# Shaping a minibinder against YhjQ

The target is YhjQ, a cysteine-rich protein from an unclassified Variovorax, shown here as what may be a single domain. The binding site is a largely helical surface that mixes hydrophobic and charged side chains.

Target sequence: MQDAIKACLDCHSMCLRMAMGYCLERGGRHVEQKHLRLMLNCAELCQTSANFMLSDSPLHGRVCLICAEACEACAKSCEQVGDMRECVEECQRCAKSCRTMT

Starting binder, 70 residues: DDEDEDEDEETKTVAQVAESVARWVFEIFPRYASLFKARVLELIAGIEDEEKRERLKRRFLRRFKRLLAQ

Predicted starting complex, target first:
């Protein structure tokens, strides 16, 4: 559980920082609505998933599954727009950690 | 064709970003709206052409005020 919590908080920070900084600076495909939506959805779910685990919610396993799917979708979007290698890796790592909590 | 190159790529990029923020970020992610506003203003400030910078800043702030007043 601790590893999944850390992965979620790290992924939250990565997605939010990239969406607010790097993506805005790059423009083009990096600021398309569908891409930014996935980035921000992932950031929100990662923080929510971490909170459910920290509060020992009986719902944490179901939230983690949805979070893993959001991270996987975000990673694919980052691959498609390109030049987001660190974000892809972080989202993939987070998704794997979340799936261990389902 | 003589296309007056409005190919100030940086200005076009900043305009695209400002439009995206104004169009949907406030509706879907209001918690991030102030942060995105600050980031867009920083990008606009980086435009070296003073006339283009001020024109884009006025357009962005006008749209931003309209959305916040709703």
């Amino acid at each position: 559980m601790q590893d999944a919590i850390k992965a979620c908080l790290d992924c939250h920070s990565m997605c939010l920082r990239m969406a607010m900084g790097y993506c805005l600076e790059r423009g083009g495909r990096h600021v398309e609505q569908k891409h930014l939506r996935l980035m921000l959805n992932c950031a929100e779910l990662c923080q929510t998933s971490a909170n459910f685990m920290l509060s020992d919610s009986p719902l944490h396993g179901r939230v983690c599954l949805i979070c893993a799917e959001a991270c996987e979708a975000c990673a694919k979007s980052c691959e498609q727009v390109g030049d987001m290698r660190e974000c892809v890796e972080e989202c993939q790592r987070c998704a794997k950690s979340c799936r261990t909590m389902t | 064709d003589d296309e007056d190159e409005d190919e100030d790529e940086e200005t076009k990029t900043v305009a695209q970003v400002a439009e995206s923020v104004a169009r949907w970020v406030f509706e879907i992610f209001p918690r991030y709206a102030s942060l995105f506003k600050a980031r867009v203003l920083e990008l606009i400030a980086g435009i070296e052409d003073e006339e283009k910078r001020e024109r884009l800043k006025r357009r962005f702030l006008r749209r931003f005020k309209r959305l916040l007043a709703q």

All structures and outcomes here are computed, not measured. Each trial makes swaps in the parent, the best design so far, and is compared with it.

## The second helix and the loop before it

Is binding enhanced by Phe29Gly, Leu35His and Arg39Glu? No, it is predicted to diminish. In the parent, Phe29 rests against target Leu40 and Glu44, Leu35 and Arg39 meet target Met20, and Arg39 forms a salt bridge with target Glu25. The variant has no reliable placement, perhaps because it sheds hydrophobic surface and brings like charges together.

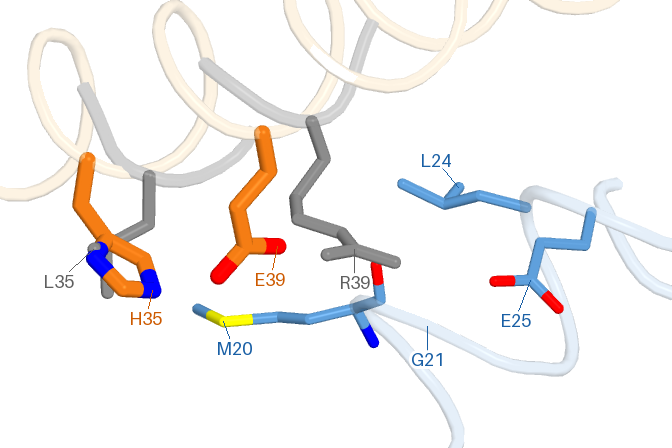
Arg39Glu and Leu35His, laid onto the parent's pose near target Met20 and Glu25, with old side chains gray, new ones orange and target residues blue. The close-ups each come from a single predicted structure, whose polar contacts are dashed; the discussion ignores those that don't recur across predictions.

Does a variant with Leu35Phe, Arg39Lys and Leu43His bind better or worse? Worse, by prediction, and its pose is uncertain. Lysine keeps the positive charge but offers fewer hydrogen bonds than arginine. Histidine may also be too polar to replace Leu43 against target Leu24 and Glu25.

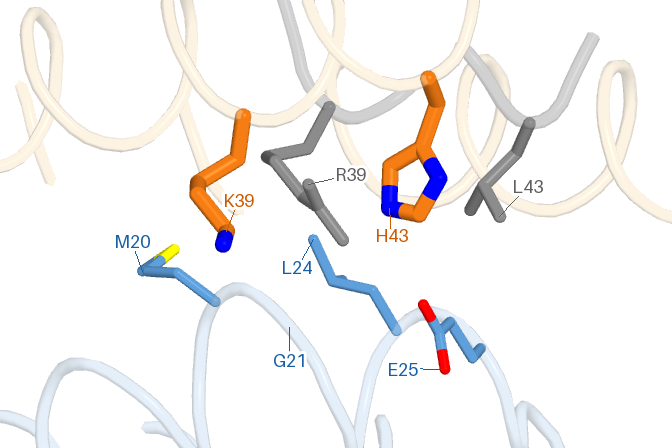
Arg39Lys and Leu43His near target Met20, Leu24 and Glu25.

## The first helix and the central aromatics

Would Thr13Ile, Ser20Gly and Lys65Arg help or hurt? They are predicted to help, and all are carried forward. Thr13 only grazes the target from Leu24 to Gly27, whereas isoleucine settles against target Arg26, plausibly along its hydrocarbon stem. The other swaps make no lasting contact, but may share the credit.

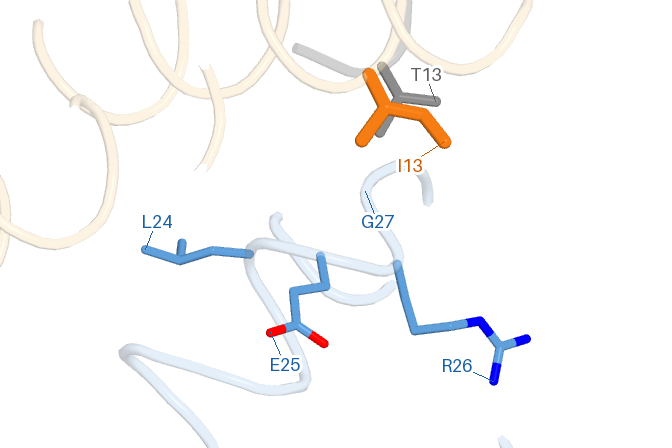
Thr13Ile beside target Leu24, Glu25, Arg26 and Gly27.

How would affinity compare with Ile13Thr, Trp24Phe, Phe29Asn and Ile47Glu? Predicted affinity is far lower, with no dependable pose. The swaps shrink side chains that meet target Arg26, Gln33 and Leu36, and put a polar amide where Phe29 covers target Arg37, Leu40 and Glu44. Lost packing is a likely cause; binder Ile47 has no steady contact to lose.

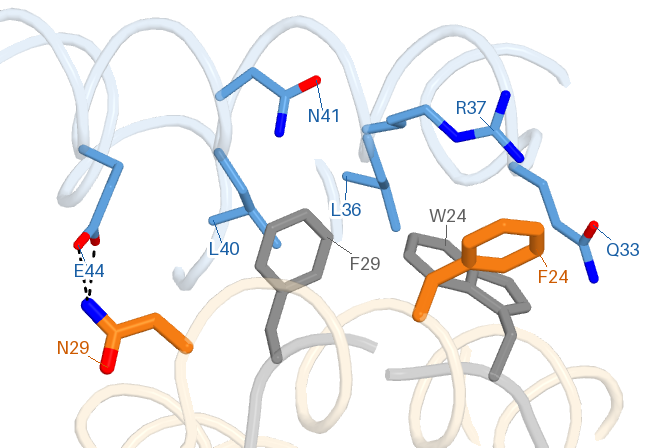
Trp24Phe and Phe29Asn near target Gln33, Leu36, Leu40 and Glu44.

Should Val17Leu, Phe29Leu and Arg31Leu go into the next round? No, they seem to undermine modelled binding severely, leaving the pose unresolved. Val17 fits against target Leu24 and Val31, while Arg31 brushes target Glu44. Leucine keeps positions 17 and 29 hydrophobic, so shape may matter as well as greasiness.

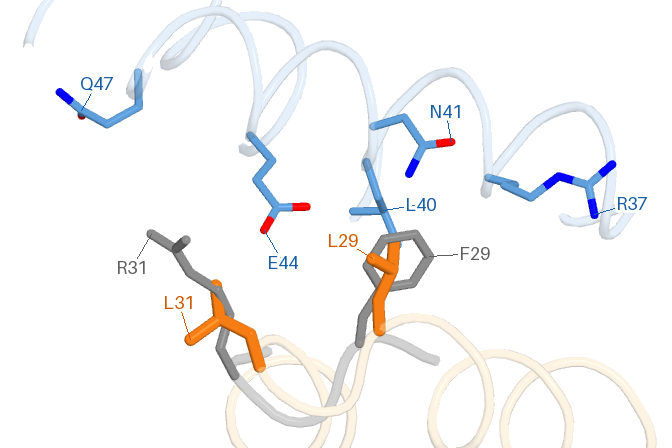
Phe29Leu and Arg31Leu near target Arg37, Leu40 and Glu44.

## Around the contact face

Does Ile44Ala retain, exceed or fall short of the parent's binding? It exceeds it in the prediction and is kept. Neither side chain at this second-helix position steadily touches the target, so contacts do not explain the gain.

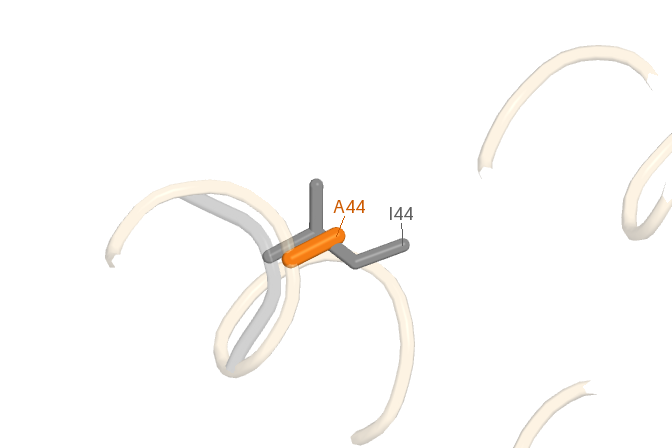
Ile44Ala, with no target residue close enough to draw.

Is binding enhanced by Ala15Ser, Trp24Leu, Phe26Val and Lys57Arg? Yes, it is predicted to improve, and this becomes the parent. Of these positions only 24 meets the target, where leucine keeps tryptophan's contact with Gln33 but loses Leu36. Binder Tyr32 leaves target Met20, and the backbone of binder Gly20 gains a hydrogen bond to target Gln33. Smaller side chains may let the first helix reseat.

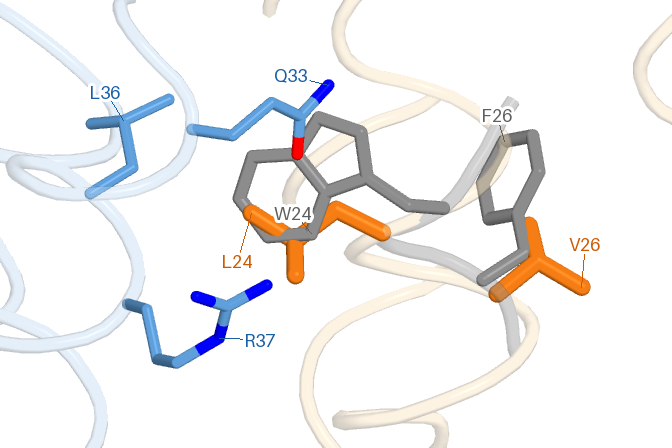
Trp24Leu and Phe26Val near target Gln33, Leu36 and Arg37.

## Across both contact helices

Does a variant with Gln16Arg, Gly20Ser and Tyr32Ser bind better or worse? Predicted binding drops sharply. Arginine loses Gln16's hydrogen bond to the target Gly28 backbone and its contact with target Val31. Tyr32 lies across target Leu16, Leu40 and Glu44, while serine only skims the surface. These losses are the likelier causes, since binder Ser20 keeps the backbone bond to target Gln33.

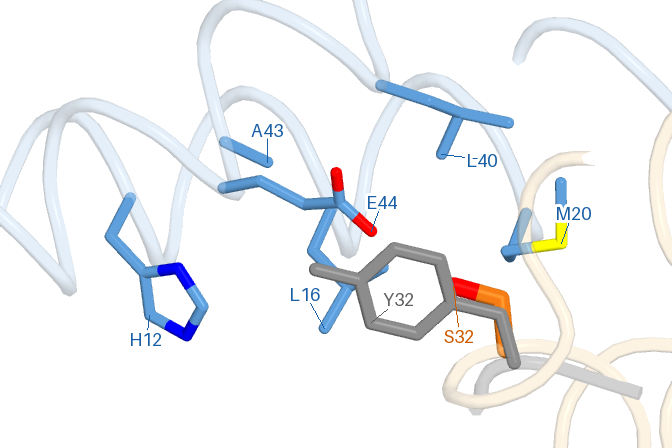
Tyr32Ser near target Leu16, Met20, Leu40 and Glu44.

Would Leu24Tyr, Phe29Leu, Tyr32Ala and Leu35Ile help or hurt? They hurt badly in the prediction, and no clear pose emerges. Both rings over target Leu40 disappear, probably leaving it poorly covered. The added bulk beside target Gln33 and the altered branching beside target Leu16 and Met20 cannot be judged separately.

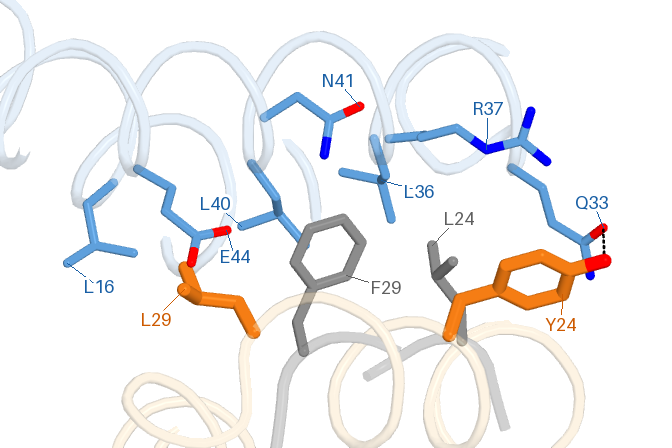
Phe29Leu and Leu24Tyr near target Gln33, Leu36, Arg37 and Leu40.

How would affinity compare with Ile13Arg, Gly20Ala and Arg31Gln? It is expected to be lower. Position 13 loses its hold on target Arg26 and Gly27, possibly through charge repulsion. Position 20 loses its bond to target Gln33, and position 31 trades a salt bridge with target Glu44 for a hydrogen bond. Binder Gln16 also lets go, and new contacts from binder Val21 and Leu24 apparently do not compensate.

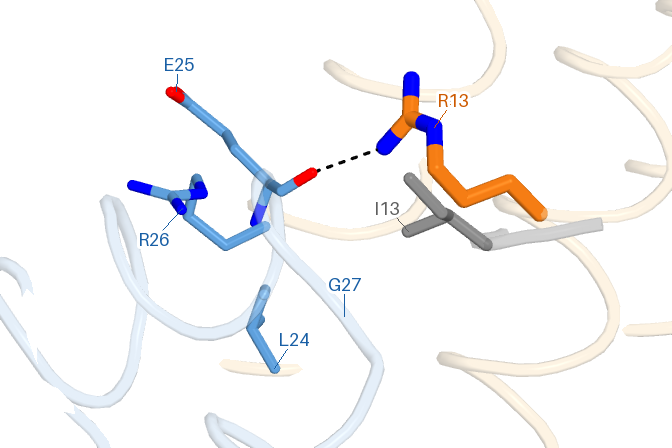
Ile13Arg beside target Leu24, Glu25, Arg26 and Gly27.

Should Val17Tyr, Tyr32Phe and Arg39Tyr go into the next round? No, predicted binding falls steeply and the placement is unreliable. Tyrosine may crowd target Leu24, where Val17 fits, and cannot reproduce Arg39's salt bridge to target Glu25. Position 32 loses just a hydroxyl, whose importance is not isolated here.

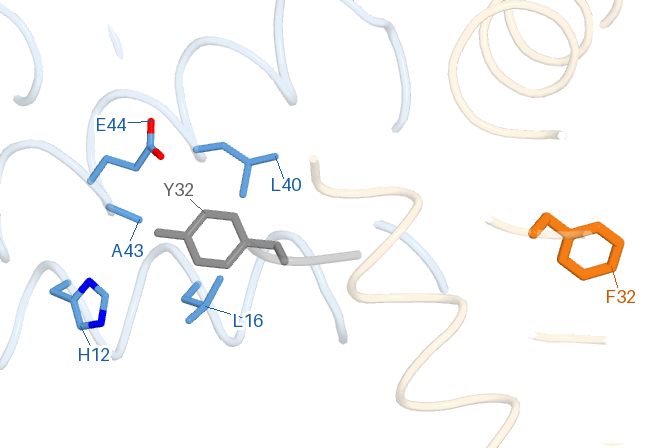
Tyr32Phe, laid onto the parent's pose near target Leu16, Leu40 and Glu44.

## The hydrophobic patch and its surroundings

Does Glu19Asp retain, exceed or fall short of the parent's binding? It falls short in the prediction. Neither residue has a steady target contact. Aspartate favors helices less than glutamate does, so it may unsettle the binder's first helix.

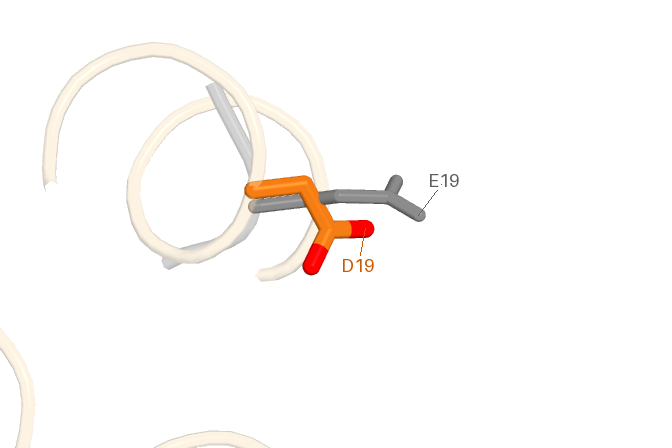
Glu19Asp, with no target residue close enough to draw.

Is binding enhanced by Tyr32Leu, Leu35Phe and Phe36Tyr? No, it is predicted to diminish greatly, with no settled pose. In the parent these residues cover target Leu16, Met20, Leu24 and Leu40. Moving a ring from position 32 to 35 may spoil that fit, and a hydroxyl at 36 could be costly to bury.

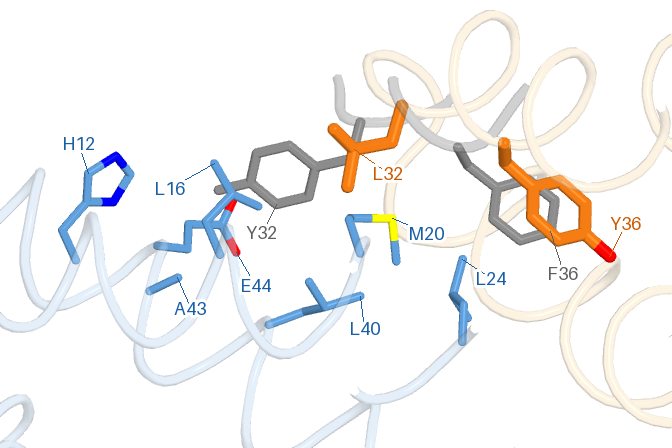
Tyr32Leu and Phe36Tyr near target Leu16, Met20, Leu24 and Leu40.

Does a variant with Ala22Pro, Arg23Glu and Phe64Tyr bind better or worse? Better, by prediction, and all are carried forward. None of these positions holds the target before or after, but binder Leu24 now reaches target Leu36. Proline often bends a helix and might reposition this one, though the cause is unclear.

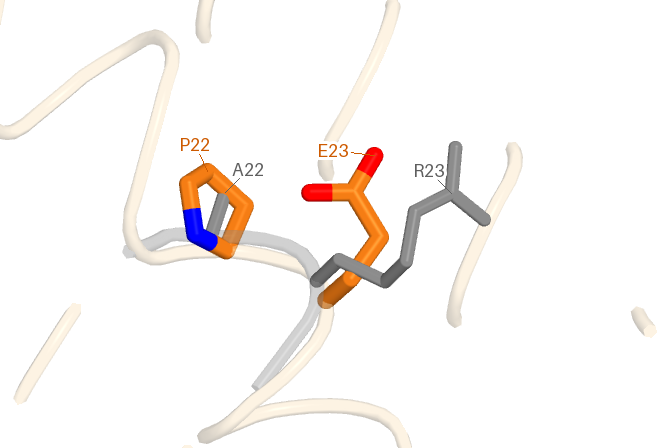
Ala22Pro and Arg23Glu, with no target residue close enough to draw.

## The region around target Glu44

Would Glu10Arg, Ile28Ser and Arg31Gln help or hurt? They are predicted to help, giving a new parent. Positions 10 and 28 make no steady contact, while Gln31 replaces arginine's packing and salt bridge at target Glu44 with a hydrogen bond. Binder Val25 gains target Met20, and binder Tyr32 leaves target Glu44. Arg31Gln also appeared in a losing trial, so the salt bridge looks dispensable, but glutamine cannot be credited alone.

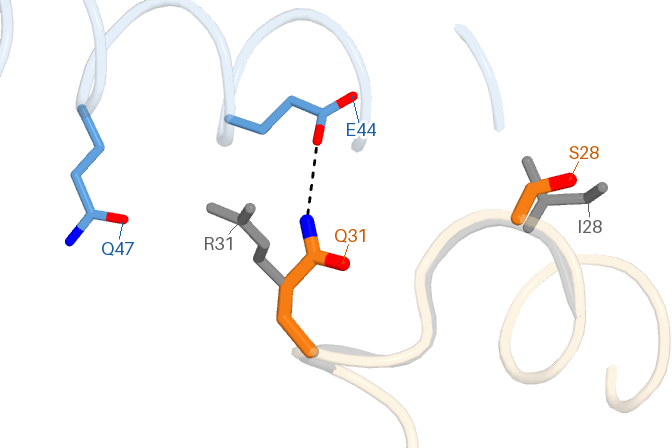
Arg31Gln and Ile28Ser near target Glu44 and Gln47.

How would affinity compare with Tyr32His, Leu35Ile and Leu43Met? Predicted affinity is roughly unchanged, and the parent stays. His32 keeps target Leu16 but loses Leu40, Ile35 only brushes target Met20, and Met43 keeps target Leu24 but loses Glu25. Binder Val25 and Phe29 also shed contacts, while binder Gln16 gains one with target Gly28. The thinner interface does not explain the even result.

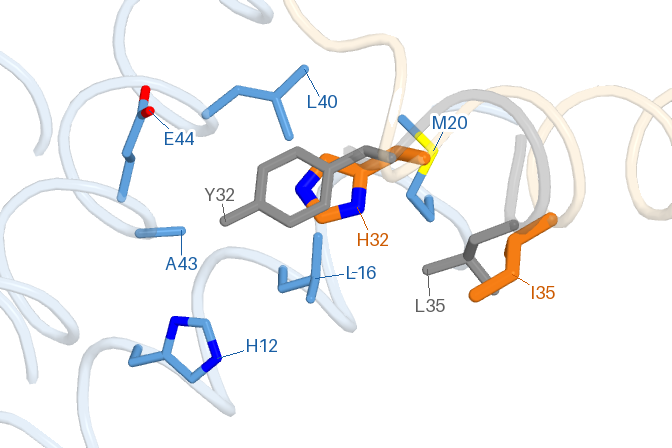
Tyr32His and Leu35Ile near target Leu16, Met20 and Leu40.

## What this target wants

The best design is the parent that took up Glu10Arg, Ile28Ser and Arg31Gln. It is predicted to bind far better than the start, with a confidently modelled interface.

Its sequence: DDEDEDEDERTKIVSQVAEGVPELVVESFPQYASLFKARVLELAAGIEDEEKRERLRRRFLRRYRRLLAQ

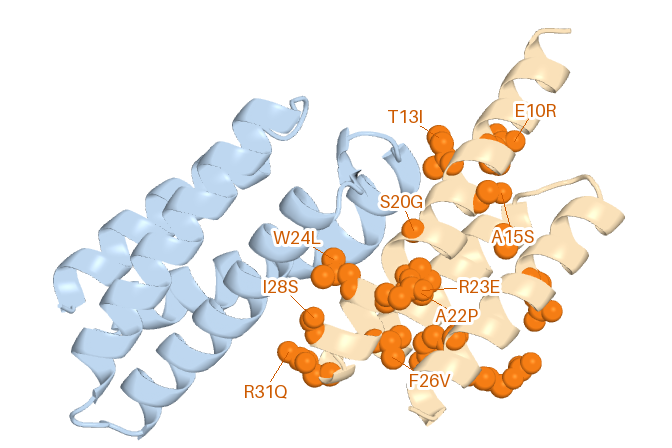
The final complex, with the target pale blue, the binder pale orange and side chains that differ from the start as orange spheres.

The predictions favor hydrophobic cover for target Leu16, Met20, Leu24 and Leu40, supplied by binder Phe29, Tyr32, Leu35, Phe36 and Leu43. Every variant lacking Phe29 or Arg39 fares worse, although always with other swaps, and the final Arg39 retains only its contact with target Met20. Histidine at 32, isoleucine at 35 and methionine at 43 are tolerated together.

Along the binder's first helix, they favor compact hydrophobic side chains: Ile13 against target Arg26, valines at 17, 21 and 25, and Leu24 against target Gln33, Leu36 and Arg37. At the edges, binder Gln16 hydrogen-bonds to the target Gly28 backbone and binder Gln31 to target Glu44.

They argue against stripping the central rings, adding bulk at binder position 17, or placing like charges opposite target Glu25 and Arg26, though these lessons come from combined swaps. The single swaps show that positions outside the contact face count too: the predictions prefer alanine to isoleucine at binder position 44, and glutamate to aspartate at 19.